# Reshaping a minibinder against hydrogenase 2 maturation protease

The target is hydrogenase 2 maturation protease from Desulfotomaculaceae: MDQENSKKIFVIGVGNLLLGDEGIGIHLIQAMKKERLPRYVELVDGGTAGIDLLYWLEEADYAIIVDCVEAGAEPGAIFRVPGDELLIKSKGQLISLHDINLSEVLLLATKMNKLPPTIIFGIQPEAIGYQTELSPTLQNTLPRLMQLIKKEILKIFA

The starting binder has 90 residues: MLFRFFRKTRKERRFYELVEVIEEIAEDAGIDEDELDRKLKKWEKLRDNKEILTSAIKLIKSWLANEDPAASLRRFLDKVDEKYEEKFGR

The two are predicted to dock like this:
Amino acid sequence: MDQENSKKIFVIGVGNLLLGDEGIGIHLIQAMKKERLPRYVELVDGGTAGIDLLYWLEEADYAIIVDCVEAGAEPGAIFRVPGDELLIKSKGQLISLHDINLSEVLLLATKMNKLPPTIIFGIQPEAIGYQTELSPTLQNTLPRLMQLIKKEILKIFA
Amino acid sequence: MLFRFFRKTRKERRFYELVEVIEEIAEDAGIDEDELDRKLKKWEKLRDNKEILTSAIKLIKSWLANEDPAASLRRFLDKVDEKYEEKFGR
């Protein structure tokens, strides 16, 4: 009866905290936990991604995914891409035989009819290597990224 | 102690999501449901086996690439039997 009580926005950060800027999605989640957010928003540490992302996609009414993306842009550039557009652009590139990457998970969710409305925020890295800290560039990008995500959240049920 | 619970929960979720995907692939391939169920029950007892996991990932990627999954599915099911026999056989 009361279906609005079951509605959920998942903000899912993916990445690897041990590889510098590749951890931007996880750092974002950690920073957003300090913020006051609506009760219908859940923050998810998605780790290095993989098949278990399907669990949260199945549960979400709307998904916001934050990931490090190599796009050849200036370091710290932020891209906002609908999840179904990422599927089209990444078709046919199944390179790893040891794990399932984000675009493969999104394609899988689509084939299984489990992909909710999804927006992906991609951030161009400056430095990837064995370190736990974001580069200064991505540290400076983080507040703007947080504001963009908060705006996205407010639009979803407006 | 909270870390213990979180690891078990995430690992458990990964396994059952993989099973759900493989059930979908097997339905497309028309495999006998009873055979599939027996193999998945064997796999549940071996869910940390890395060779089986690698075979499962290859099967899923074959399906995502629109390749005929029948051969990859058979290889996966055979790997499950192989590893089950190695651990519990005789």

The site has two helical stretches, one carrying target I51, D52, L54, Y55 and E58, the other E104, L107, L108, K111 and M112, with the I95–I100 loop alongside. Binder helix 1 lies mainly against the first stretch, and helix 3 against the second and the loop.

Nothing here is measured; structures and outcomes alike are computed predictions. Each round edits the template, the best binder so far.

## Round 1: E17P and A65K

Benchmarked against the template, the E17P/A65K variant ranks about equally for predicted binding and is not kept. In helix 1, proline preserves packing on target L54 and Y55 and removes an acid near target E58, though its cost to the helix may offset that relief. K65 finds no steady partner.

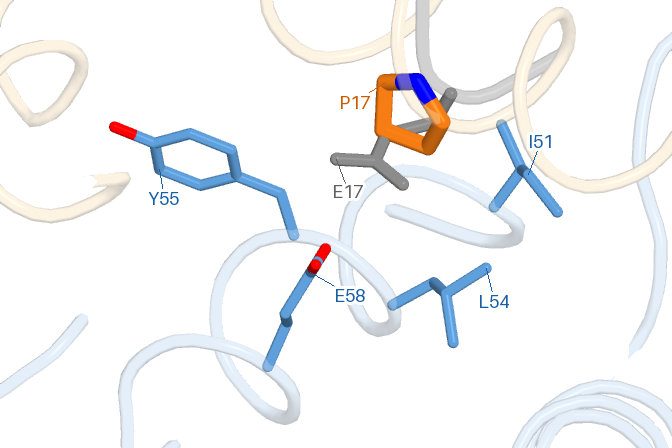
E17P beside target I51, L54, Y55 and E58, with the old side chain gray, the new one orange and the target blue. In every panel, a dashed line is a polar contact in that particular model; some don't hold up in repeat predictions, and the text doesn't count them.

## Round 2: R10G, E17I, L18A and L64A

R10G, E17I, L18A and L64A, placed in the template, shift predicted binding sharply for the worse. I17 reaches more of the target, but G10 gives up the salt bridge to target D52, A18 hardly reaches target I51, and A64 retains L108 while losing E104 and L107. With both helices trimmed, no single edit can be blamed.

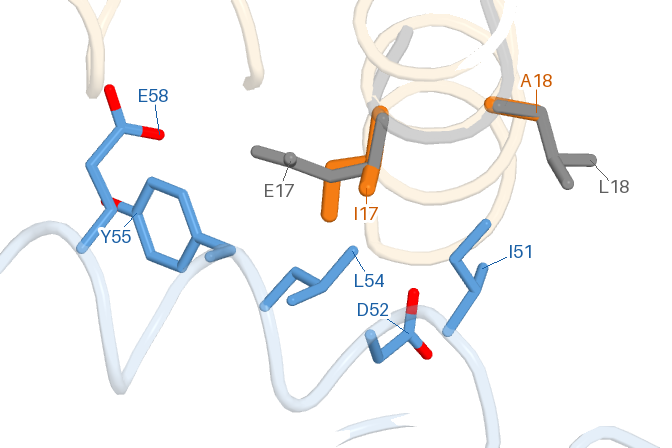
E17I and L18A near target I51, D52, L54, Y55 and E58.

## Round 3: E17M and W63F

In this binder, E17M with W63F boosts predicted binding, giving a new template. Methionine removes the acid near target E58 and adds I51 to its packing on L54 and Y55. In helix 3, F63 keeps target L108 and K111 but releases M112. A flexible, nonpolar chain plausibly suits the hydrophobic patch facing position 17, though the edits are not tested separately.

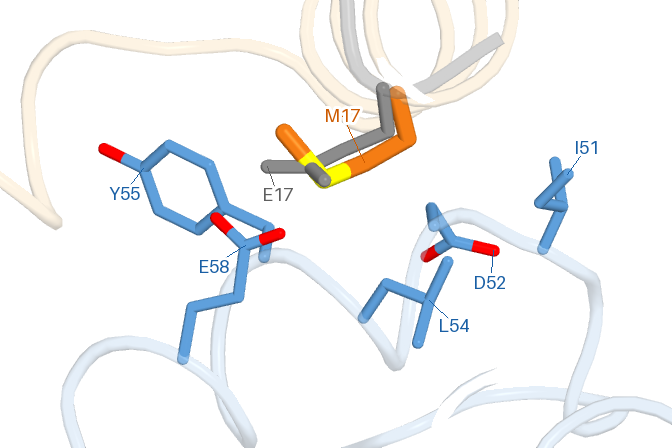
E17M among target I51, D52, L54, Y55 and E58.

## Round 4: R10N and E20W

The R10N/E20W variant ranks below the template for predicted binding. Tryptophan spreads over target L54, E58, M112 and K114 but forfeits the glutamate's salt bridge to K114. Short, neutral N10 loses target D52 altogether. As in round 2, the setback accompanies removal of R10, which suggests that its charge and reach matter.

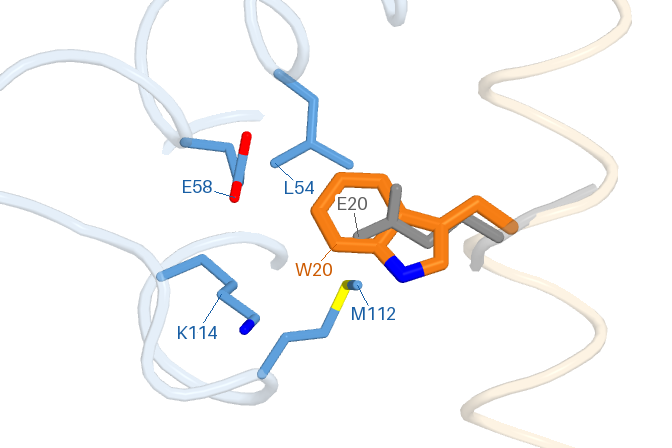
E20W against target L54, E58, M112 and K114.

## Round 5: L18T and K61R

L18T and K61R shift predicted binding favorably, and both are carried forward. R61 retains the lysine's salt bridge to target E104 and adds hydrogen bonds to the backbone of target S96 and D99, while binder R14 gains a salt bridge to D99. T18 largely withdraws from target I51. Arginine's broad hydrogen-bonding head is the likelier source of the gain, since it can engage loop and helix together.

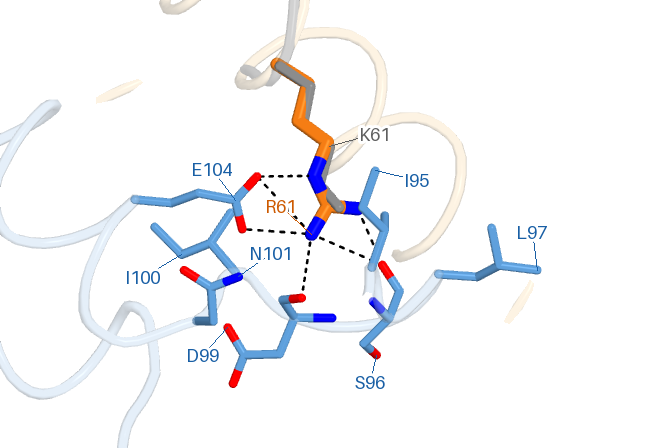
K61R beside target S96, D99, E104 and neighboring residues.

## Round 6: E20K and K87E

In this binder, E20K with K87E leaves predicted binding about the same, so the template stands. Position 20 sits between opposite target charges: glutamate pairs with K114 near a repulsive E58, and lysine reverses the arrangement, apparently an even trade. Binder E24 picks up K114. Position 87, in helix 4, has no steady target contact either way.

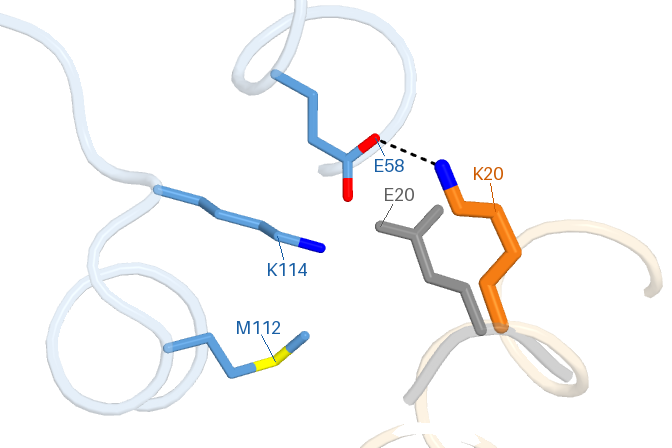
E20K near target E58, M112 and K114.

## Round 7: F5P, K50R, F63Y and L64T

Benchmarked against the template, the variant with F5P, K50R, F63Y and L64T ranks lower for predicted binding. R50 still meets target H98, and Y63 still meets L108 and K111. P5 trades packing on target E59 for a backbone hydrogen bond to Y55. The smaller, more polar T64 loses target E104 and probably covers L107 and L108 less well, a plausible but unisolated cause.

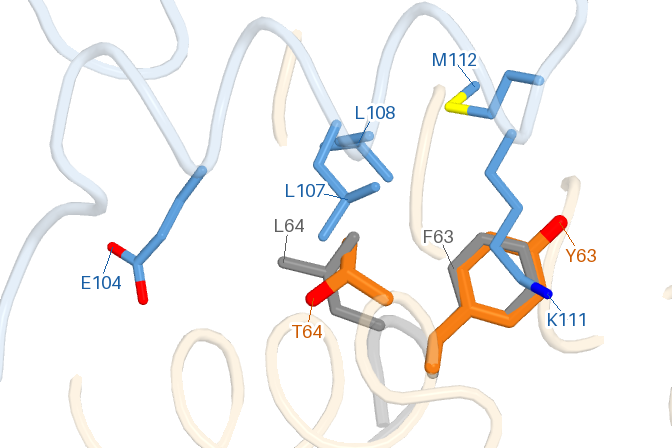
L64T and F63Y facing target E104, L107, L108, K111 and M112.

## Round 8: R14D and I57R

R14D and I57R, placed in the template, shift predicted binding steeply downward. R14 spans target I51, D52, H98 and D99; aspartate loses the loop contacts and puts negative charge beside D52. In helix 3, I57 nestles against target H98, D99 and I100, whereas arginine only grazes I100. Both edits loosen the hold on the loop, and either could be costly.

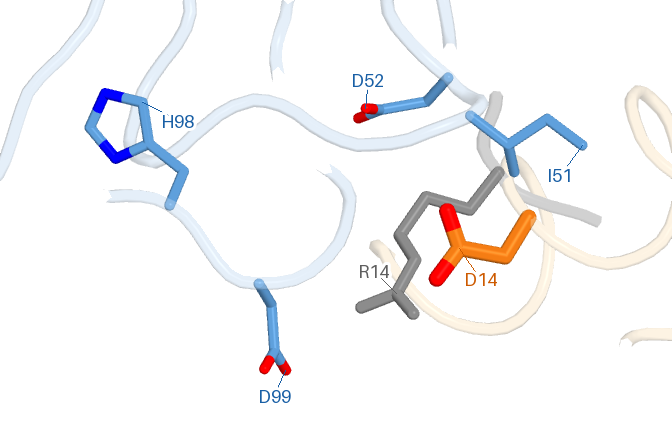
R14D near target I51, D52, H98 and D99.

## Round 9: R7P, E20K, E24H and L64I

Together, R7P, E20K, E24H and L64I boost predicted binding and form the new template. P7, in the loop before helix 1, settles on target Y55 where arginine had no steady contact, and binder Y16 joins it. K20 pairs with target E58, while H24 and I64 keep their predecessors' partners. Since E20K made little difference in round 6, the extra cover on Y55 is an attractive, if unproven, explanation.

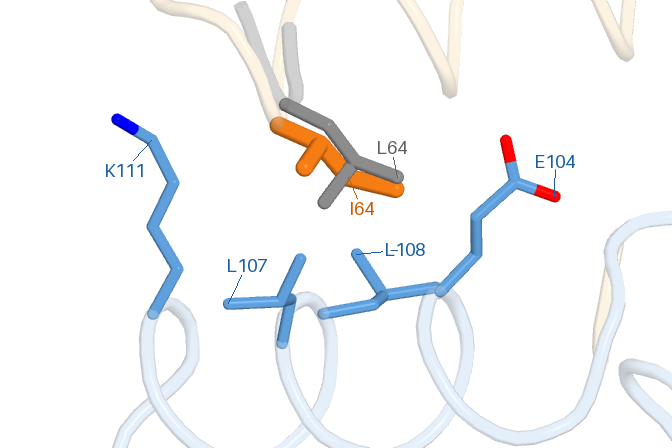
L64I against target E104, L107, L108 and K111.

## Round 10: D68G and R74K

In this binder, D68G with R74K scarcely alters predicted binding, and neither is kept. Position 68 lies in a loop and position 74 in helix 4. Neither holds a target contact before or after, which fits the outcome.

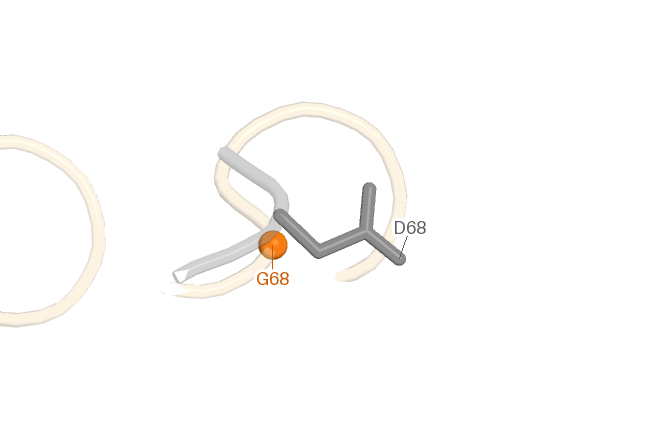
D68G, with no target residue close enough to draw.

## Round 11: P7E, I57R, R61Y and I64Y

The variant with P7E, I57R, R61Y and I64Y ranks far below the template for predicted binding. E7 leaves target Y55. R57 finds target I95, S96 and L97 but abandons H98, D99 and I100. Y61 loses the arginine's backbone hydrogen bonds and its salt bridge to target E104. Y64 adds a hydrogen bond to E104, evidently too little to compensate.

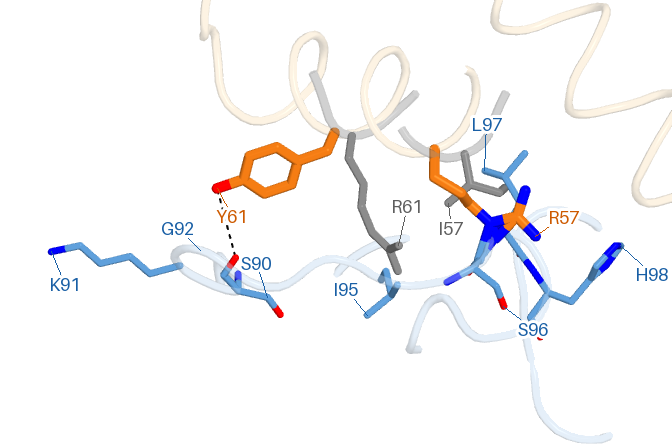
I57R and R61Y beside target S90, K91, G92 and I95–H98.

## Round 12: F6K and N66D

F6K and N66D leave predicted binding roughly where it was, and the template stays. Both are peripheral loop positions: before and after, residue 6 only brushes target Y55 and residue 66 only brushes target K111. Binder F63 loses its backbone hydrogen bond to K111 without evident cost.

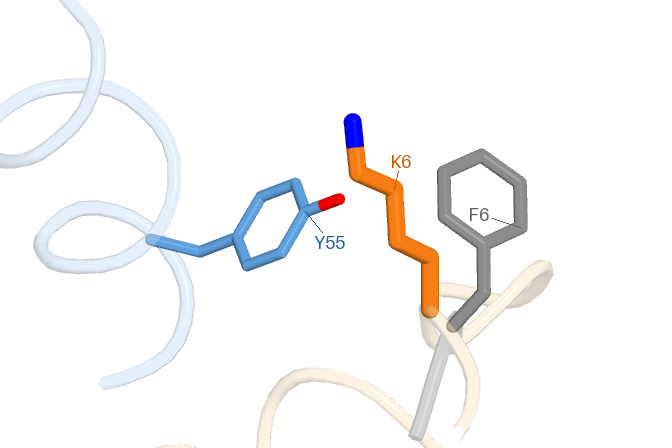
F6K near target Y55.

## Round 13: L2W and E86R

In this binder, L2W with E86R has little effect on predicted binding and is set aside. Neither the N-terminal residue nor the helix 4 residue engages the target steadily, so the added bulk and reversed charge presumably have nothing to act on.

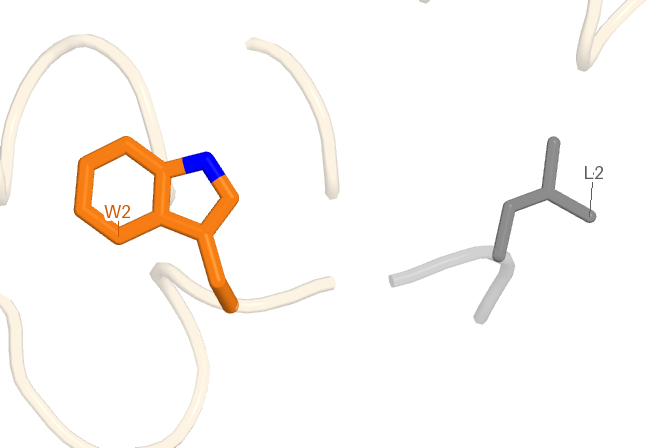
L2W, with the old binder laid onto the new pose and no target residue close enough to draw.

## Round 14: V21A, A26G, I31V and N66D

The variant with V21A, A26G, I31V and N66D ranks about level with the template for predicted binding and is not adopted. Alanine retreats from target I51, L108 and M112, which V21 touches, while D66 now forms a salt bridge to target K111. These may cancel, or both may matter little. Positions 26 and 31 stay off the interface.

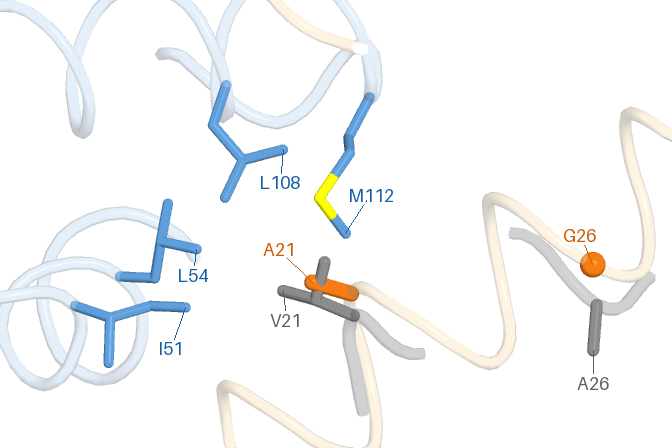
V21A and A26G, shown with target I51, L54, L108 and M112.

## Round 15: P7F, Y16I, K50F and R61D

P7F, Y16I, K50F and R61D shift predicted binding strongly for the worse, and the pose moves. F7 and I16 lose target Y55, and F50 loses target H98. D61 gives up S96, D99 and E104, pairing instead with target K89. An acid probably sits poorly beside D99 and E104, but several contacts disappear at once.

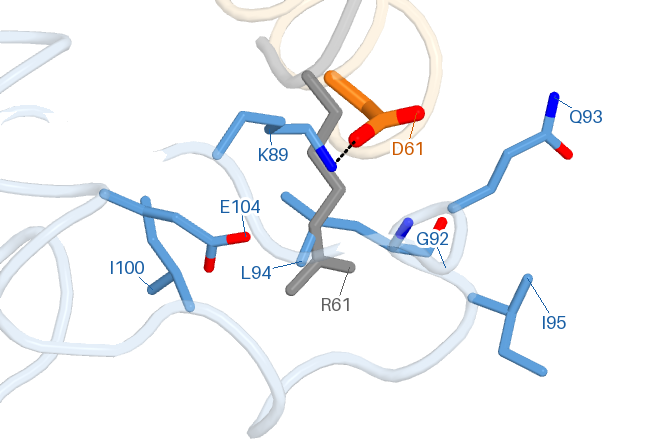
R61D with target K89, Q93, L94, E104 and neighboring residues.

## Round 16: H24E, T54I, R61K and I64L

In this binder, H24E, T54I, R61K and I64L together reduce predicted binding. E24 and L64 keep the same target partners, and I54 packs more fully on target L97 and H98. K61 still hydrogen-bonds to the backbone of target S96 but loses the links to D99 and E104. Read with round 5, this points toward arginine at 61.

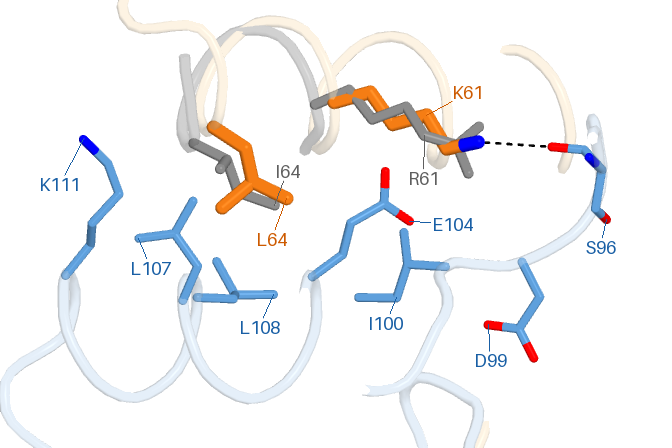
R61K and I64L near target S96, D99, I100, E104, L107, L108 and K111.

## What the target wants

The best design comes from round 9 and carries R7P, E17M, L18T, E20K, E24H, K61R, W63F and L64I. Its predicted binding is far better than the starting binder's, with a confidently modelled interface.

Its sequence is: MLFRFFPKTRKERRFYMTVKVIEHIAEDAGIDEDELDRKLKKWEKLRDNKEILTSAIKLIRSFIANEDPAASLRRFLDKVDEKYEEKFGR

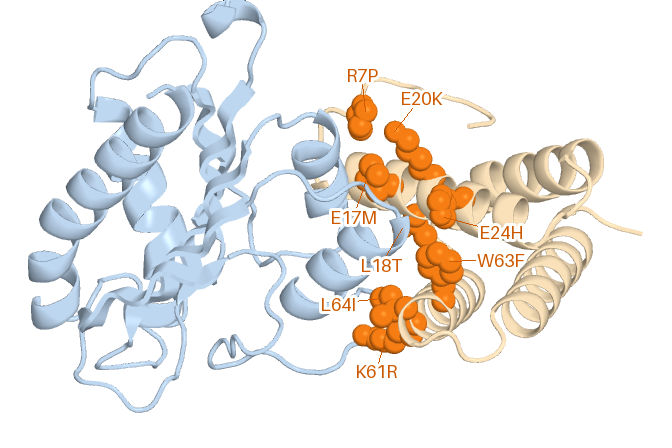
The final complex, with the target pale blue, the binder pale orange and side chains that differ from the start as orange spheres.

The predictions favor hydrophobic packing framed by long, basic side chains, although the edits all come in groups and individual contributions remain inferences. On helix 1, they favor arginines at 10 and 14 for target D52 and D99, and methionine at 17 for target I51, L54 and Y55. Binder P7, R13 and Y16 add cover on Y55.

On helix 3, they favor isoleucine at 57 against the target's L97–I100 stretch, and arginine at 61 linking the loop backbone to target E104. Phenylalanine at 63 and leucine or isoleucine at 64 suit the surface around target L108.

They disfavor variants with acids at 14 or 61, arginine at 57, short replacements for R10, or a small residue at 64. Position 20 tolerates either charge, and the changes tried in helix 4 make little predicted difference.